# Side-chain preferences at an antibody interface with DnaJ

The starting design was an antibody Fv of 223 residues, modelled against a helical surface and an adjoining loop of the molecular chaperone DnaJ from Hyphomicrobiales.

Target sequence: MFVDYYELLEISPNANSETIERVFRYFAMRYHPDNQDTGDESRFSEILEAHNVLKDPVKRAQYDIQHKDHLSLRTELIGEASNSTTIERDVAIQAKLLSLLYVKRRQDVNNPGIGDTEIERLSGCPREHLEFHLWYLKAKGWIGRIENGTFAITVEGIDRANSEHRRDATTRLLDHAG

Starting design: VH: QVQLQESGPGLVKPSETLSLTCTVSGFSVSDNNNHWVRQAPGKGLEWLGVIRPKGKTYYNTPFTSRLTISVDTSKNQFSLKLSSVTAADTAVYYCARSRPPDPLHWGQGTLVTVSS VL: EIVLTQSPDFQSVTPKEKVTITCRASQSVKLILHWYQQKPDQSPKLLIKHAYMLDSGIPSRFSGSGSGTDFTLTINSLEAEDAATYYCQQAKSKILTFGQGTKLEIK

Folding the sequences together gives this model.
Amino acid sequence: MFVDYYELLEISPNANSETIERVFRYFAMRYHPDNQDTGDESRFSEILEAHNVLKDPVKRAQYDIQHKDHLSLRTELIGEASNSTTIERDVAIQAKLLSLLYVKRRQDVNNPGIGDTEIERLSGCPREHLEFHLWYLKAKGWIGRIENGTFAITVEGIDRANSEHRRDATTRLLDHAG
Amino acid sequence: QVQLQESGPGLVKPSETLSLTCTVSGFSVSDNNNHWVRQAPGKGLEWLGVIRPKGKTYYNTPFTSRLTISVDTSKNQFSLKLSSVTAADTAVYYCARSRPPDPLHWGQGTLVTVSS
Amino acid sequence: EIVLTQSPDFQSVTPKEKVTITCRASQSVKLILHWYQQKPDQSPKLLIKHAYMLDSGIPSRFSGSGSGTDFTLTINSLEAEDAATYYCQQAKSKILTFGQGTKLEIK
Repeated sequence: MFVDYYELLEISPNANSETIERVFRYFAMRYHPDNQDTGDESRFSEILEAHNVLKDPVKRAQYDIQHKDHLSLRTELIGEASNSTTIERDVAIQAKLLSLLYVKRRQDVNNPGIGDTEIERLSGCPREHLEFHLWYLKAKGWIGRIENGTFAITVEGIDRANSEHRRDATTRLLDHAG
Repeated sequence: QVQLQESGPGLVKPSETLSLTCTVSGFSVSDNNNHWVRQAPGKGLEWLGVIRPKGKTYYNTPFTSRLTISVDTSKNQFSLKLSSVTAADTAVYYCARSRPPDPLHWGQGTLVTVSS
Repeated sequence: EIVLTQSPDFQSVTPKEKVTITCRASQSVKLILHWYQQKPDQSPKLLIKHAYMLDSGIPSRFSGSGSGTDFTLTINSLEAEDAATYYCQQAKSKILTFGQGTKLEIK
């Protein structure tokens, strides 16, 4: 597990050695185990480890390579989490899957299910992403596996699909007025 | 500047109580960890115990039944009492202080001989 | 109880040589290990705190390294005044302990 020493010391990765020393002394005094008010052995050990690395220019340079890689990974995760287009696409896929199963039950009440392979083919959703969406819809109780192992829409799923249809119709009306 | 000075009798009879006082300057006994350490002639250092701010004490296991460490804040002193002494308690006794994150800072030491 | 074992117990050394003293802890003390120097008839003096930090006023020929259970005190170019006994000490536990000491003598 990677430890971000700059975050631990609450300083910039560009902090100079004087700043590192000043902040280290503050946290060392505060977290030392013998400080009965704020002592924290685990935190104190982390502060010592950070100082041991950042004080030494050679160790710091080596650490900074790893720190840069860590920041790059974190930036990628934050970017994906903040991407509203991805979230909108997932919602649309889930609505499409729910609509497929709604139509199946409506058309074939006695055999309302669609198998995993057929759902993949009909939706065009890659298997990896499809597993996420089916898990979600099942966890919400909107779909379920029936006796033959296929997925079928539930009454709650039908209610959800009808609710989404009403919202879409309202949205189209507002857009048309504009 | 931080200074610590041990005082007390240099000779104690067996079975009696060894009593030492550490007078300090440059810091307050109420805001520091106040330690006693001893060193038998020709031997290594042996930590005896500490009294911390607010009066909490910790004693090294062999001494828990015989050792008392206390503070006198009005005189800025802390003290050692070691009961039921034997010749094995003959040593140089050091007082010391620590203040997080700083480790021990030592007094000058005083020799205590246990002999009849 | 955390036992500290130093090596060697005794070493006779030539001035200007590199000297290495080790301290091994019976369980991890992380970085909470200190080194003291004691000259004859004197009280101990702090050299290295928290395994790697040179105390103020200590010559740069002294250095410390290690973490966890294995620690090293190094004197890179021995001076005659460095003849002394050296102790490691842990403060990870509420019960402080010292190593048995390493005596350095000058040839």

Residues are numbered sequentially along each chain, without an antibody numbering scheme, and binder residues are identified as heavy or light. No experimental measurements were used, so all structures and binding effects are computational predictions.

The heavy chain covered the target loop running from His32 to Asp37. Heavy Asn33, Arg52 and Pro100 gathered around target Asp34, while heavy Pro101 lay against target Ala28, Met29 and Phe44. The light chain faced the helices, with light Leu31, Ile32 and His50 over the hydrophobic patch formed by target Phe44 and Leu48. Light Tyr52 and Met53 met target His51, and light Lys92 paired with target Glu41. Each candidate was built from, and compared with, the best design so far, termed the incumbent.

## The helical face and the adjoining loop

The first candidate changed light methionine 53 to glutamate, in CDR-L2, and predicted binding improved greatly. Methionine had rested against target Phe24 and His51. Glutamate kept the His51 contact, gave up Phe24 and brought its negative charge near target Glu21, changes that do not explain the gain. Attraction to nearby target Lys55 may have contributed, although this model showed no salt bridge between them. The candidate became the incumbent.

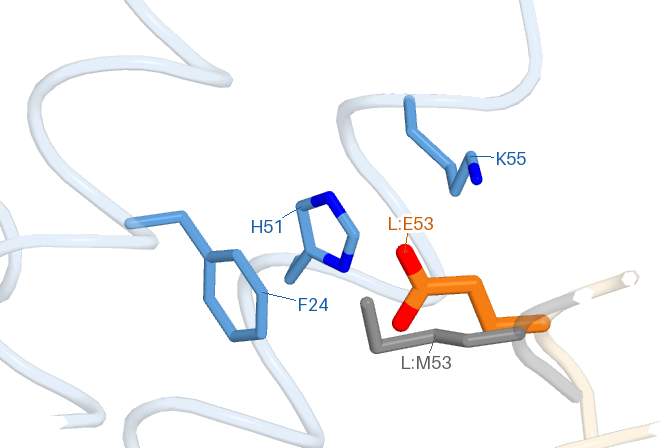
Light methionine 53 to glutamate, with the old side chain in gray, the new one in orange, and target Phe24, His51 and Lys55 in blue. Dashes in these pictures mark polar contacts in a single prediction; the description keeps to bonds found in a majority of the models.

With heavy asparagine 33 to tyrosine and light isoleucine 32 to tryptophan, modelled engagement with the target faded sharply. The asparagine had hydrogen-bonded to target Asp34, and the isoleucine had lain against target Phe44. The candidate could not be placed reliably on the target and was discarded. Both mutations introduced large aromatic rings, which suggests crowding, but either could have been responsible.

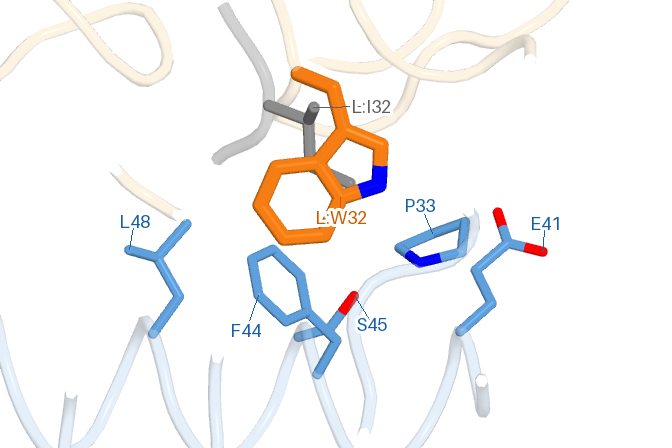
Light isoleucine 32 to tryptophan, beside target Pro33, Glu41, Phe44, Ser45 and Leu48.

Mutating heavy proline 100 to histidine and light histidine 50 to arginine was predicted to leave a much weaker binder. In the incumbent, the proline had fitted against target His32 and Asp34, and the histidine against target Phe44 and Leu48. No dependable arrangement emerged for the new residues. A charged arginine may have been ill suited to the hydrophobic patch, or CDR-H3 may have needed the rigidity of proline. Neither mutation was kept.

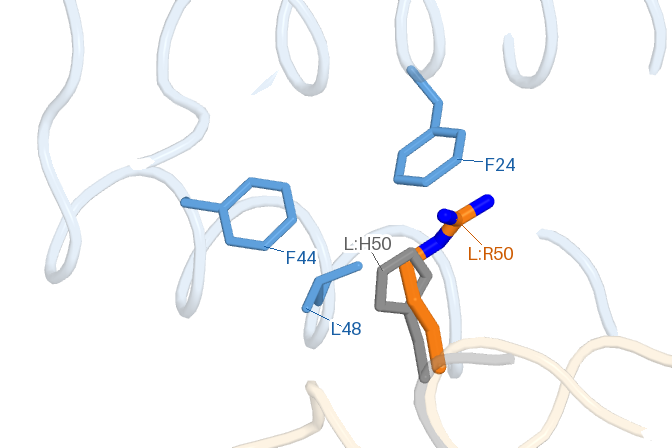
Light histidine 50 to arginine, superimposed on the earlier design's pose, with target Phe24, Phe44 and Leu48.

Far weaker binding was computed for heavy proline 101 to leucine. The proline had nestled among target Ala28, Met29 and Phe44, whereas the position of the leucine variant was uncertain. Since leucine is also nonpolar, hydrophobicity alone appeared insufficient here. Proline's compact ring restricts the backbone and probably helped CDR-H3 to fit this surface. The incumbent stood.

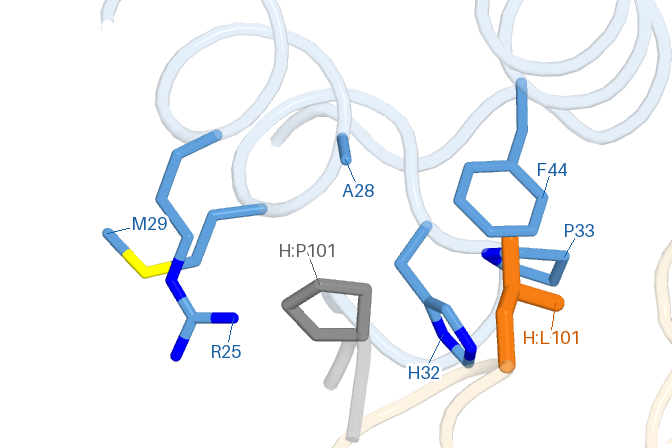
Heavy proline 101 to leucine, overlaid on the earlier design's pose, with target Arg25, Ala28, Met29, His32, Pro33 and Phe44.

## The acidic residues Asp37 and Glu41 of the target

The candidate carrying heavy lysine 54 to tryptophan, in CDR-H2, underperformed the incumbent in predicted binding. The lysine had formed a salt bridge with target Asp37 in the starting design, but only grazed it in the incumbent. Tryptophan found no lasting partner, and across the interface light Tyr52 lost its contact with target Lys55. The large ring apparently offered nothing in exchange for the charge it removed, and it was not retained.

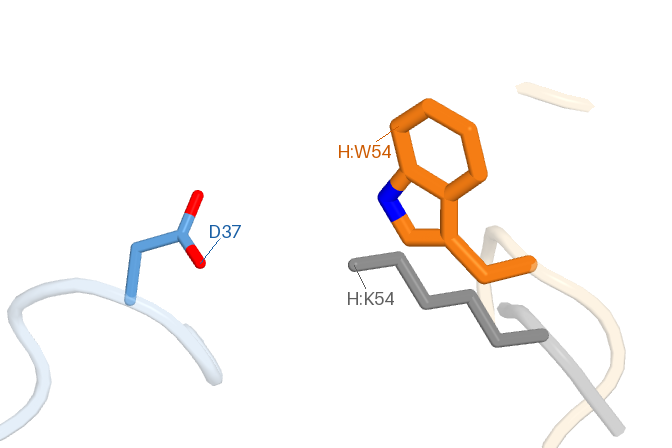
Heavy lysine 54 to tryptophan, near target Asp37.

Set against the incumbent, the candidate with light lysine 92 to asparagine was a far weaker binder in the model. This CDR-L3 lysine had lain along target Glu41 and formed a salt bridge with it, while the shorter, neutral asparagine scarcely reached that residue. The result suggested that reach, positive charge or both mattered here, and the lysine stayed.

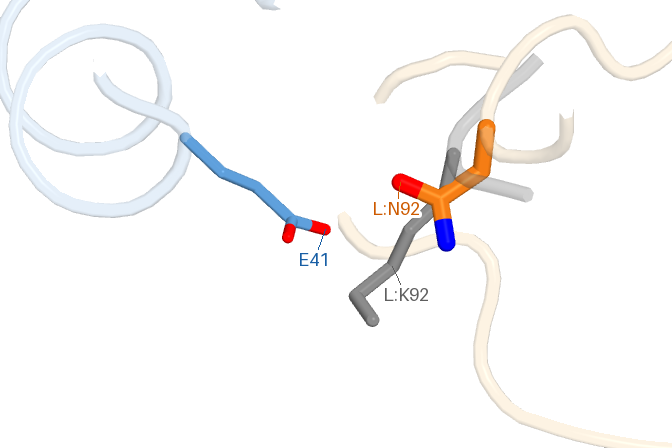
Light lysine 92 to asparagine, opposite target Glu41.

## The light-chain loops and CDR-H3

For light glutamate 53 to tyrosine, predicted binding deteriorated severely. Glutamate had touched target His51 while sitting near target Glu21, and the tyrosine candidate gave no trustworthy pose. Removing an apparent charge repulsion therefore brought no net benefit. Because glutamate had also outranked methionine, the site seemed to prefer an acidic side chain to a more hydrophobic one. The incumbent was unchanged.

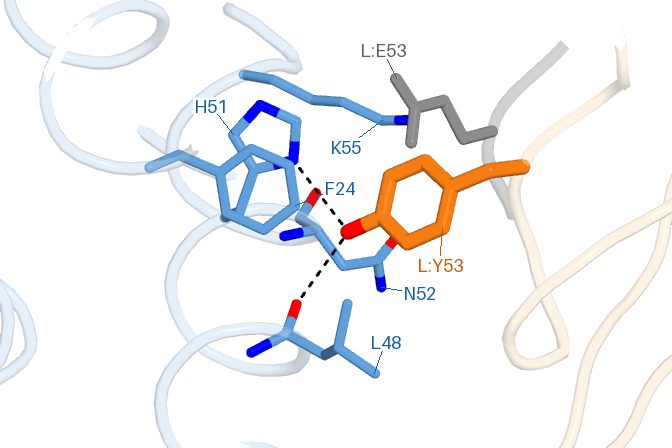
Light glutamate 53 to tyrosine, with target Phe24, Leu48, His51, Asn52 and Lys55.

When heavy aspartate 102 to glycine was combined with light glutamate 53 to isoleucine, expected engagement fell steeply. The aspartate had formed a salt bridge with target Arg25, which glycine cannot make, and isoleucine put a branched hydrocarbon in place of the acid beside target His51. The new contacts could not be established. The loss was consistent with a role for either acidic residue without separating them, and both were preserved.

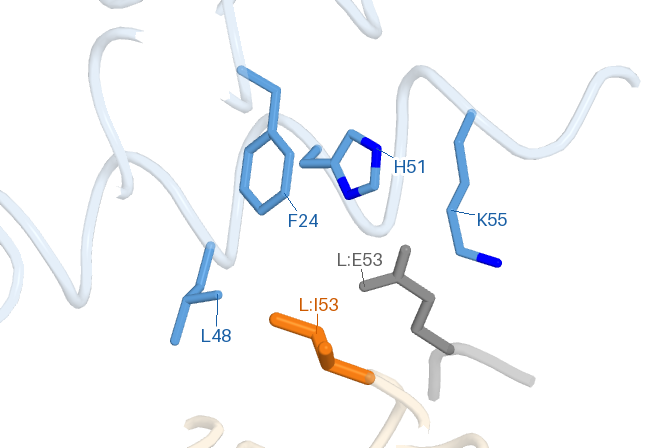
Light glutamate 53 to isoleucine, with target Phe24, Leu48, His51 and Lys55.

Changing heavy proline 100 to alanine and light leucine 31 to phenylalanine left a much poorer predicted binder. The proline had contacted target His32 and Asp34, and the leucine target Leu48 and Glu49, but the altered Fv had no well-defined placement. Alanine may have loosened CDR-H3, or phenylalanine may have been too bulky against the helix. The pair was rejected.

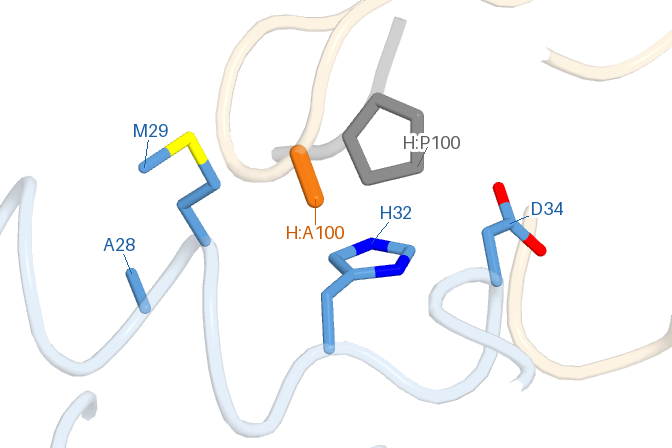
Heavy proline 100 to alanine, among target Ala28, Met29, His32 and Asp34.

## The acidic loop and the hydrophobic patch

Tighter binding was computed for heavy lysine 56 to threonine together with light leucine 96 to lysine. Neither original residue had made a persistent target contact. The threonine only brushed target Gln36, but the new lysine formed a salt bridge with target Asp34. Meanwhile, heavy Lys54 recovered its salt bridge with target Asp37, and heavy Asn33 lost its hydrogen bond to target Asp34. Better charge pairing with the acidic loop was a plausible cause, although neither mutation was tested alone. Both passed into the new incumbent.

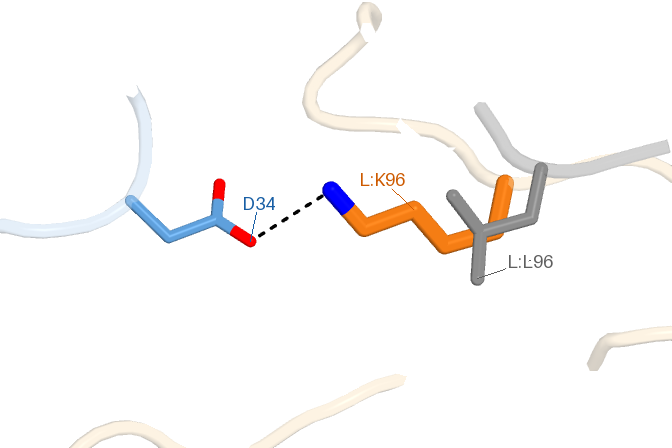
Light leucine 96 to lysine, beside target Asp34.

The candidate with light leucine 31 to glutamine roughly matched the incumbent in predicted binding. Leucine had leaned on target Leu48 and Glu49. Glutamine instead lay against target Ser45 and Leu48, hydrogen-bonding to the serine's side chain and backbone. Light Ile32 also gained contact with target Pro33, while light Tyr52 lost contact with target Lys55. The gains seemed to balance the losses, perhaps because hydrogen bonds at an interface largely replace those made with water. Leucine was retained.

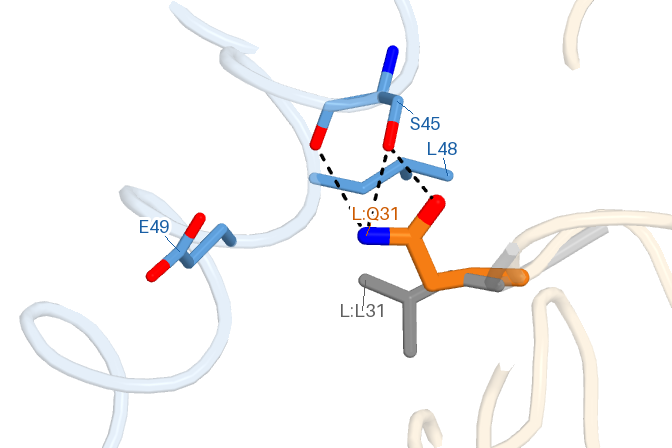
Light leucine 31 to glutamine, with target Ser45, Leu48 and Glu49.

Compared with the incumbent, the combination of heavy asparagine 33 to histidine and heavy proline 101 to threonine was modelled as a far weaker binder. By then the asparagine made only marginal contact with target Asp34, whereas the proline still sat against target Ala28, Met29 and Phe44. No reliable complex was obtained, and the candidate was set aside. The earlier leucine result made loss of the proline a reasonable suspect, though the histidine could also have contributed.

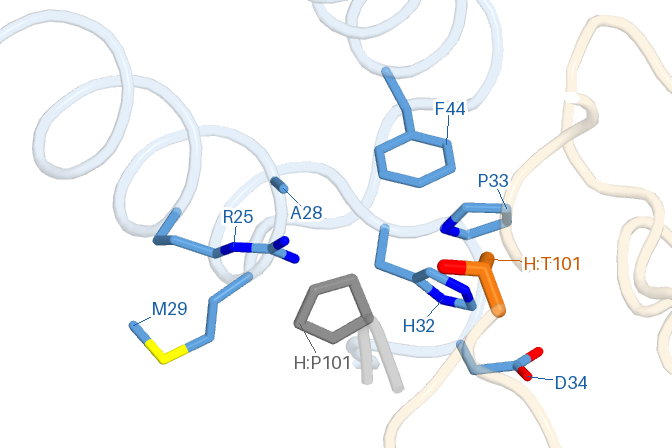
Heavy proline 101 to threonine, placed on the earlier design's pose, with target Arg25, Ala28, Met29, His32, Pro33, Asp34 and Phe44.

The candidate with heavy lysine 54 to histidine and light histidine 50 to phenylalanine was predicted to outbind the incumbent. At heavy position 54, histidine gave up the salt bridge with target Asp37 but stayed against target Gln36 and added a hydrogen bond to it. Light Phe50 covered target Phe44 and Leu48 as histidine had, with a less polar ring that probably suited them better. Elsewhere, heavy Asp102 regained its salt bridge with target Arg25, light Glu53 formed one with target Lys55, and heavy Pro101 lost contact with target Phe44. The benefit could not be assigned to either mutation, and both were carried forward.

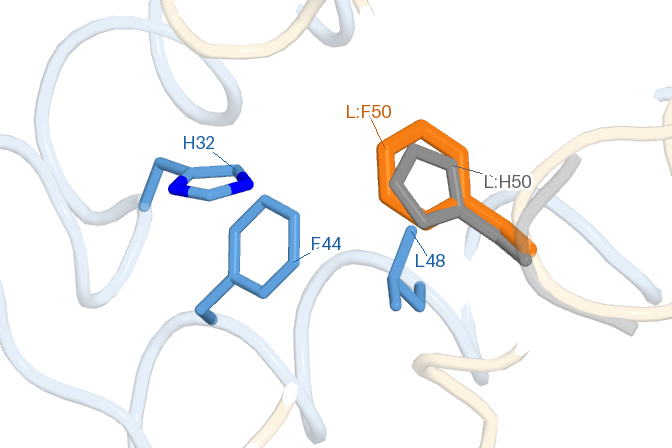
Light histidine 50 to phenylalanine, with target His32, Phe44 and Leu48.

With heavy arginine 52 to lysine and light phenylalanine 50 to isoleucine, predicted binding deteriorated greatly. The arginine had rested on target Asp34 and the phenylalanine on target Phe44 and Leu48, but their replacements could not be located with confidence. Since positive charge and hydrophobicity were respectively conserved, side-chain shape probably mattered at one or both sites. The incumbent was kept.

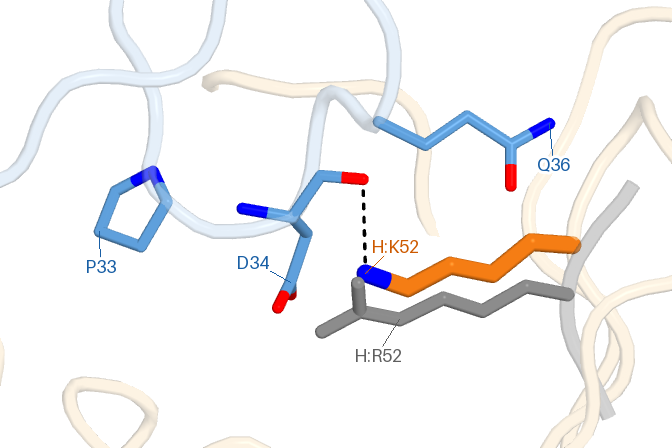
Heavy arginine 52 to lysine, near target Pro33, Asp34 and Gln36.

## The interface as a whole

The best design carried heavy lysine 54 to histidine, heavy lysine 56 to threonine, light histidine 50 to phenylalanine, light methionine 53 to glutamate and light leucine 96 to lysine. Its predicted binding was far better than that of the starting design, and its interface was modelled with confidence.

Final design: VH: QVQLQESGPGLVKPSETLSLTCTVSGFSVSDNNNHWVRQAPGKGLEWLGVIRPHGTTYYNTPFTSRLTISVDTSKNQFSLKLSSVTAADTAVYYCARSRPPDPLHWGQGTLVTVSS VL: EIVLTQSPDFQSVTPKEKVTITCRASQSVKLILHWYQQKPDQSPKLLIKFAYELDSGIPSRFSGSGSGTDFTLTINSLEAEDAATYYCQQAKSKIKTFGQGTKLEIK

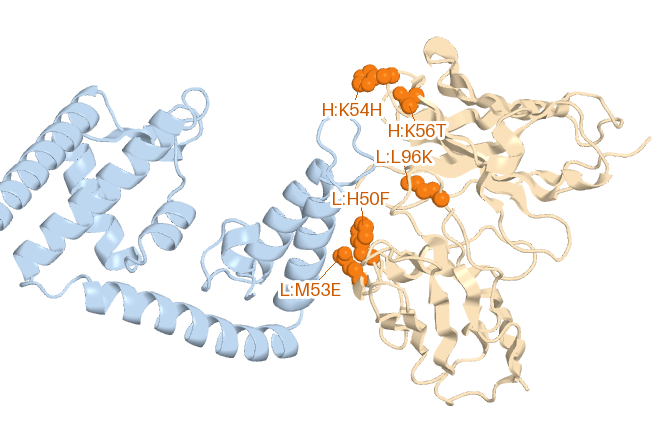
The whole final complex, with the target in pale blue, the binder in pale orange and the side chains that differ from the start as orange spheres.

On the target's helices, the predictions favored nonpolar cover for Phe44 and Leu48, supplied by light Phe50, Ile32 and Leu31, with glutamine tolerated at light position 31. Light Tyr52 added hydrogen bonds to target His51 and the Leu48 backbone. Around this patch they favored complementary charges: light Glu53 opposite target Lys55, heavy Asp102 opposite target Arg25, and light Lys30 and Lys92 beside target Glu41. At the target's loop, the preferred design placed basic light Lys96 and heavy Arg52 against Asp34, and offered Gln36 hydrogen bonds from heavy Pro53, through a backbone interaction, and heavy His54. Heavy Pro100 and Pro101 provided compact, rigid packing alongside.

The clearest changes to avoid, each tested alone, were leucine at heavy 101, asparagine at light 92, tyrosine or a return to methionine at light 53 and, less severely, tryptophan at heavy 54. With less certainty about the residue responsible, the predictions for paired mutations also argued against aromatic rings at heavy 33 or light 31 and 32, arginine or isoleucine at light 50, and replacement of heavy Arg52, Pro100 or Asp102.